Side-chain changes in a minibinder against 2-C-methyl-D-erythritol 2,4-cyclodiphosphate synthase

A surface rich in alanine and proline offers a binder few deep pockets, and any polar groups buried along with it must give up their water. This is the problem posed by a largely helical site on bacterial 2-C-methyl-D-erythritol 2,4-cyclodiphosphate synthase, approached here with an 81-residue minibinder. All structures and binding effects described are computed; none is measured.

Target sequence: MTIGLRVGQGFDVHALQEGRPLILGGVTIAHTHGLLGHSDADALLHAITDAILGAAALGDIGRLFPDTDPAFKGSDSRVLLREAYRRVREAGWQVVNVDATIHAQAPKIMPYAAAMVSNIAADLQLDPGCVNVKGKTNEHLGYLGRKEGIAATAVALLARQ

Starting binder: QLLFAEDDFIAVAVIEDDEVYISVFAGDSVSDDEVERRTKEVVRRAKKKYKDMKIHLVIQKQAKKHLDRFRARFAAQIENQ

The binder initially meets the site with strands 2 to 4, one loop and helix 2. Each step mutates the incumbent, the best design so far, and is judged against it.

1. S23H, Q62F and A76R come together. Binder Ser23, on strand 3, grazes target Pro111 and Ala115; Gln62, on strand 4, hydrogen-bonds to target Ser118 and Asn119; Ala76, on helix 2, has no steady contact. Predicted engagement is greatly reduced relative to the incumbent. No reliable pose emerges, and although phenylalanine cannot make those hydrogen bonds, no one mutation can be blamed.

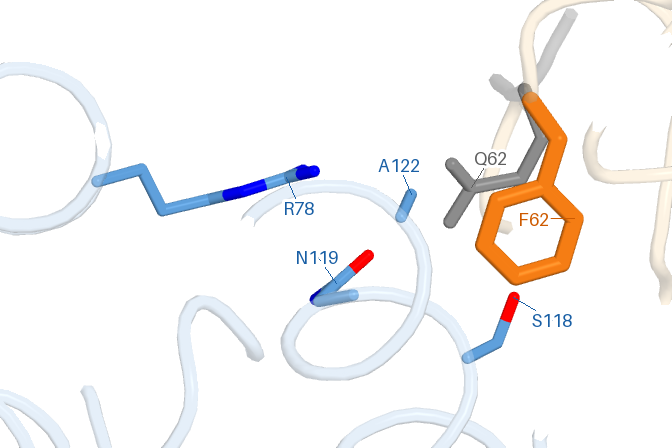
Q62F overlaid on the earlier pose near target Ser118 and Asn119, with the old side chain gray, the new orange and target residues blue. In every panel, a dashed line is a polar contact in that particular model; the text counts only contacts that most of the models share.

2. Q62F alone replaces the binder amide that bonds to target Ser118 and Asn119. Grafting it onto the incumbent greatly loosens the predicted grip. The complex is again uncertain, probably because two polar target side chains lose their partner.

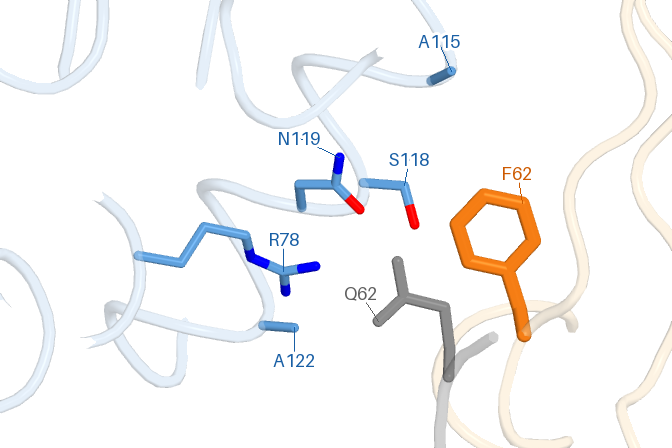
Q62F beside target Ser118, Asn119 and Ala122.

3. This step combines E16R, Q60R and F74N. Binder Glu16, on strand 2, touches target Pro111 and salt-bridges Lys108; Gln60, on strand 4, lies against target Ala115 and hydrogen-bonds to Asn119; Phe74, on helix 2, lacks a steady contact. Modelled engagement wanes sharply, leaving no trustworthy pose. Charge reversal beside Lys108 and loss of the amide are both plausible causes.

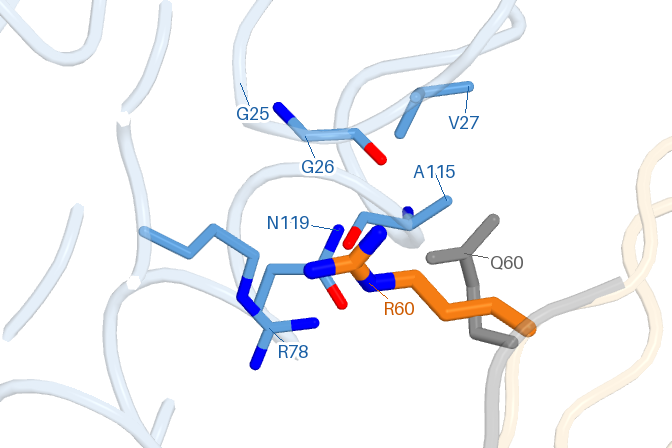
Q60R overlaid on the earlier pose near target Val27, Ala115 and Asn119.

4. F70Y adds a hydroxyl to a helix 2 ring that rests on target Ala114, Ser118 and Pro128. In predicted binding, the advantage goes to the incumbent. The variant cannot be placed with confidence, perhaps because the hydroxyl crowds this patch or is buried without a partner.

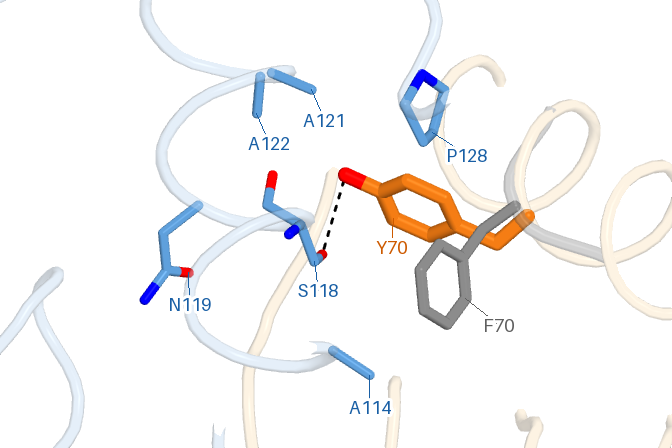
F70Y among target Ala114, Ser118 and Pro128.

5. H66A shortens a helix 2 residue that leans on target Ala122. Were the binder to adopt it, the expected result would be improved binding. Binder Ala66 keeps the contact, suggesting that a helix-favoring methyl group suits this nonpolar spot better than a polar ring. The variant becomes the incumbent.

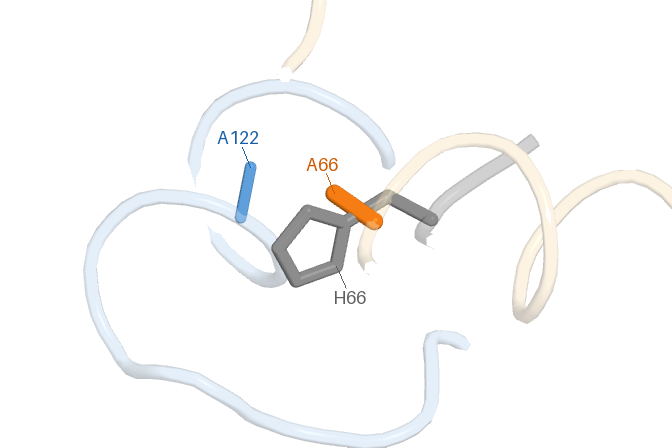
H66A opposite target Ala122.

6. K47R on helix 1 joins R73Y and E79A on helix 2. Of the original residues, only binder Arg73 has a steady contact, with target Pro128. The prediction is that binding is up, and all three are carried forward. Binder Tyr73 covers both Pro128 and Gly129, while the other two stay off the target and binder Val14 loses contact with target Pro111. A flat ring on proline and glycine may explain the gain, though its share is not isolated.

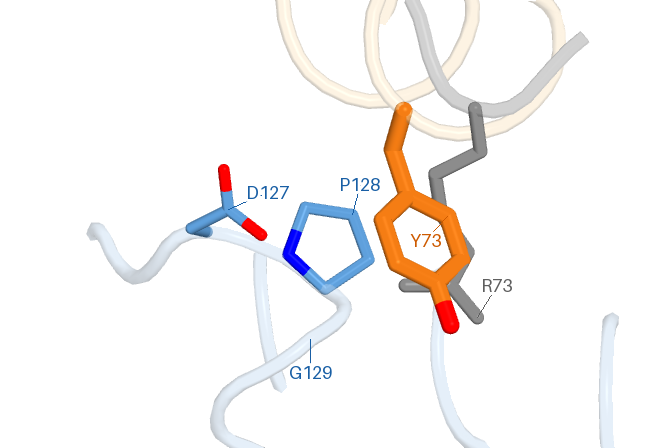
R73Y near target Asp127, Pro128 and Gly129.

7. S23H is paired with K48R on helix 1 and A63E in a loop. Binder Ser23 skims target Pro111 and Ala115; Lys48 and Ala63 have no regular partner. Computed engagement falls far below the incumbent's. No dependable pose results, and the old contacts do not reveal which mutation is responsible.

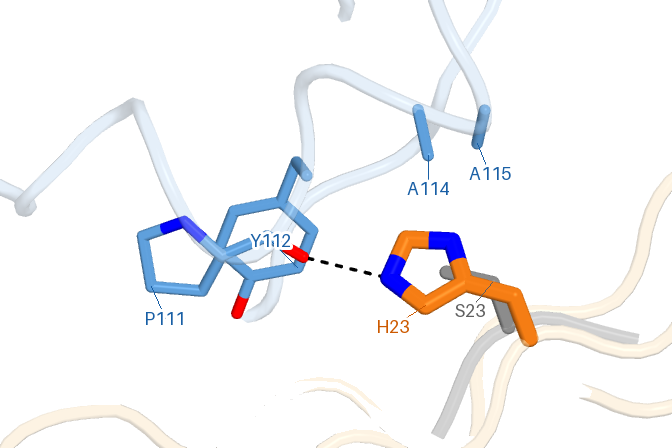
S23H near target Pro111, Tyr112, Ala114 and Ala115.

8. D17N, V58G and Y73G alter three contacts: binder Asp17, in a loop, salt-bridges target Lys108; Val58, on strand 4, meets target Val27 and Tyr112; and Tyr73 covers target Pro128 and Gly129. Together they severely weaken the predicted grip, and the pose is unresolved. Lost charge, lost packing and glycine's tendency to destabilize strands and helices could all contribute.

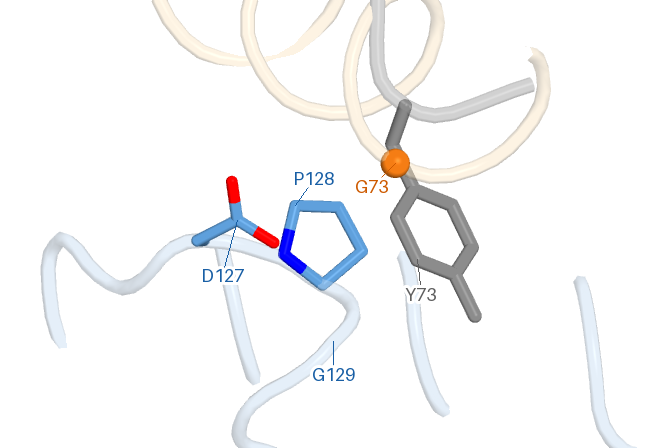
Y73G overlaid on the earlier pose near target Pro128 and Gly129.

9. Q1R changes the binder's first residue, on strand 1, which has no stable target contact. Modelled engagement persists essentially unchanged. The arginine also stays clear of the target, which probably explains the tie, and the incumbent stands.

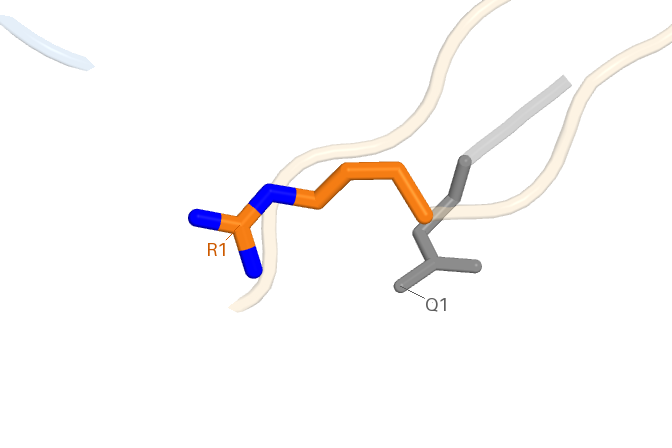
Q1R, with no target residue close enough to draw.

10. Q60K replaces the binder glutamine that touches target Ala115 and bonds to Asn119. The predicted advantage lies heavily with the incumbent. No convincing pose forms. Lysine donates hydrogen bonds but cannot accept them, and its charge is costly to bury, so a neutral amide seems the better match.

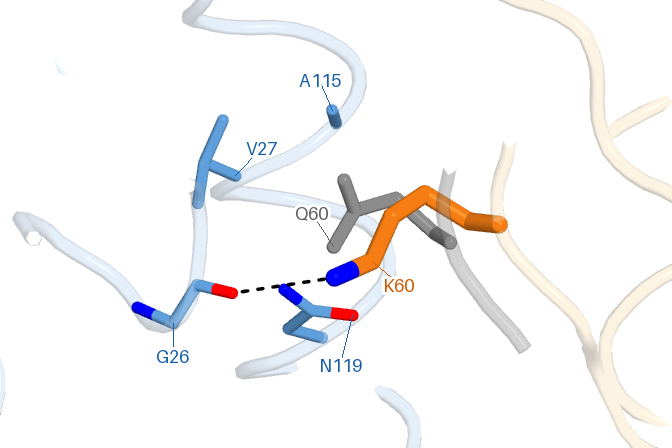
Q60K near target Val27, Ala115 and Asn119.

11. R69A trims a helix 2 arginine that now only brushes target Ala121, Gln125, Leu126 and Pro128. The expected result is a loss of binding. Binder Ala69 just reaches Pro128, so the long side chain's light contacts may matter collectively.

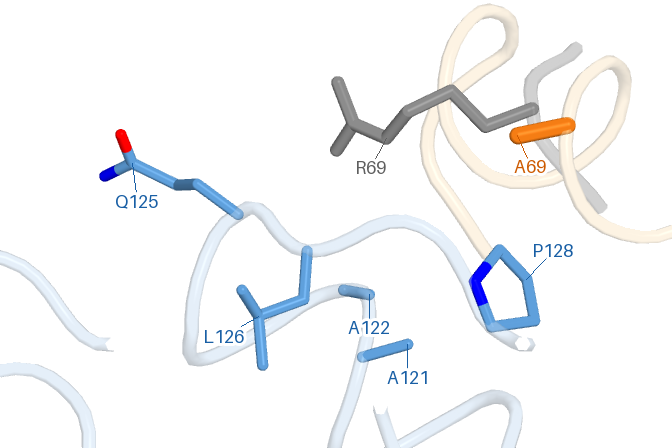
R69A near target Ala121, Gln125, Leu126 and Pro128.

12. S23H, F70I and A76R are combined. Binder Ser23 grazes target Pro111 and Ala115, Phe70 rests on target Ser118 and Pro128, and Ala76 has no steady partner. Predicted binding is up, and all three enter the incumbent. Binder His23 hydrogen-bonds to the backbone of target Pro111 and nestles against Tyr112, Ala114 and Ala115; Ile70 retains Ser118; Arg76 salt-bridges target Asp127. Meanwhile, binder Phe25 loses target Ala114 and binder Val58 loses target Val27. Both earlier histidine variants kept Phe70, so the smaller isoleucine may make room, but other differences leave this unproven.

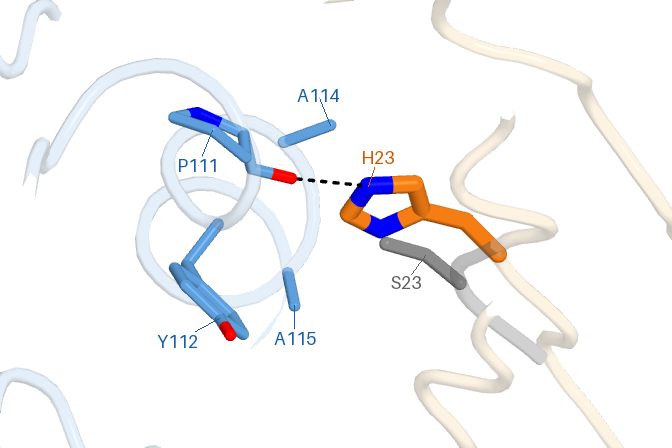
S23H among target Pro111, Tyr112, Ala114 and Ala115.

13. This step makes F25H, Q60S and Y73W. Binder Phe25, on strand 3, contacts target Ser118; Gln60 engages target Ala115 and Asn119; Tyr73 lies over target Pro128 and Gly129. Predicted engagement is much reduced, with no credible pose. Serine may be too short to reach Asn119, although either ring substitution could also be responsible.

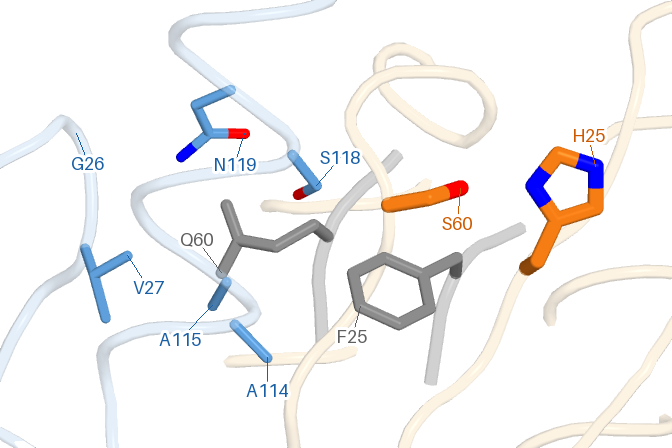
F25H and Q60S overlaid on the earlier pose near target Ala115, Ser118 and Asn119.

14. F74Y adds a hydroxyl to a helix 2 ring with no consistent target contact. The mutation improves the modelled grip and is kept. Binder Tyr74 only grazes target Ala114, so the contacts hardly explain the gain.

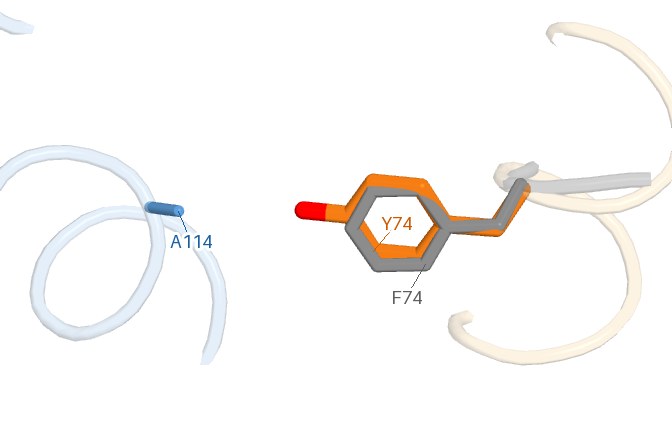
F74Y near target Ala114.

15. Q62F is combined with A63E and, on helix 2, L67F. Binder Gln62 bonds to target Ser118 and Asn119, while Ala63 and Leu67 have no steady contacts. Computed engagement wanes. Binder Phe62 rests on target Ser118 and Ala122, and the other two remain off the target. Binder Tyr21 gains target Tyr112, and binder Phe25 gains target Ala115 as Gln60 loses it. Consistent with step 2, the new packing apparently cannot repay the lost hydrogen bonds.

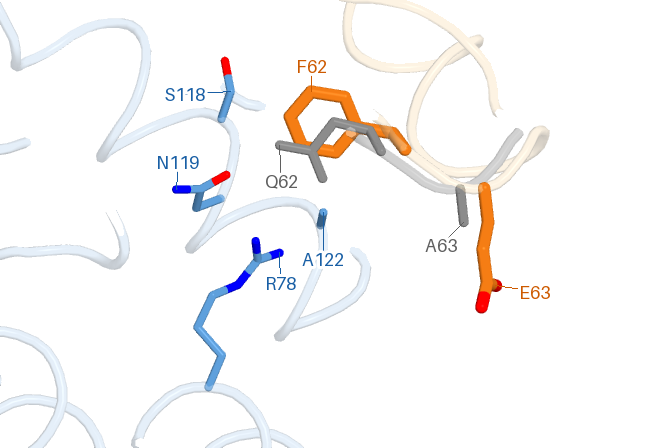
Q62F and A63E near target Ser118, Asn119 and Ala122.

The best design is that of step 14, carrying S23H, K47R, H66A, F70I, R73Y, F74Y, A76R and E79A. Its interface is confidently modelled, and its predicted binding is far better than the start's.

Final binder: QLLFAEDDFIAVAVIEDDEVYIHVFAGDSVSDDEVERRTKEVVRRARKKYKDMKIHLVIQKQAKKALDRIRAYYARQIANQ

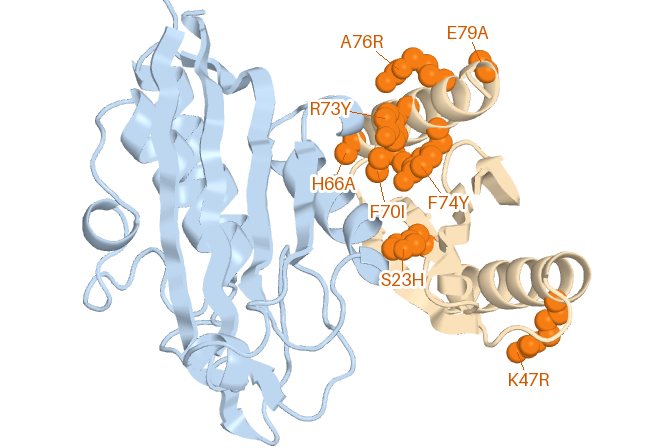
The final complex, with the target pale blue, the binder pale orange and the changed side chains as orange spheres.

The predictions favor neutral amides at binder positions 60 and 62, both bonding to target Asn119 and the latter also to Ser118. Around them, they favor a small residue at 66 against target Ala122, a long arginine at 69 by Gln125, and tyrosine at 74. With support only from combined mutations, they also favor His23 bonding to the target backbone at Pro111 and Ala115, Ile70 against Ser118, Tyr73 over Pro128 and Gly129, and Arg76 paired with Asp127. Binder Asp17 retains its bridge to target Lys108, while Glu16, Tyr21, Phe25 and Val58 supply packing, though none was varied alone. The predictions disfavor positive charge at 60, phenylalanine at 62, shortening the side chain at 69 and tyrosine at 70.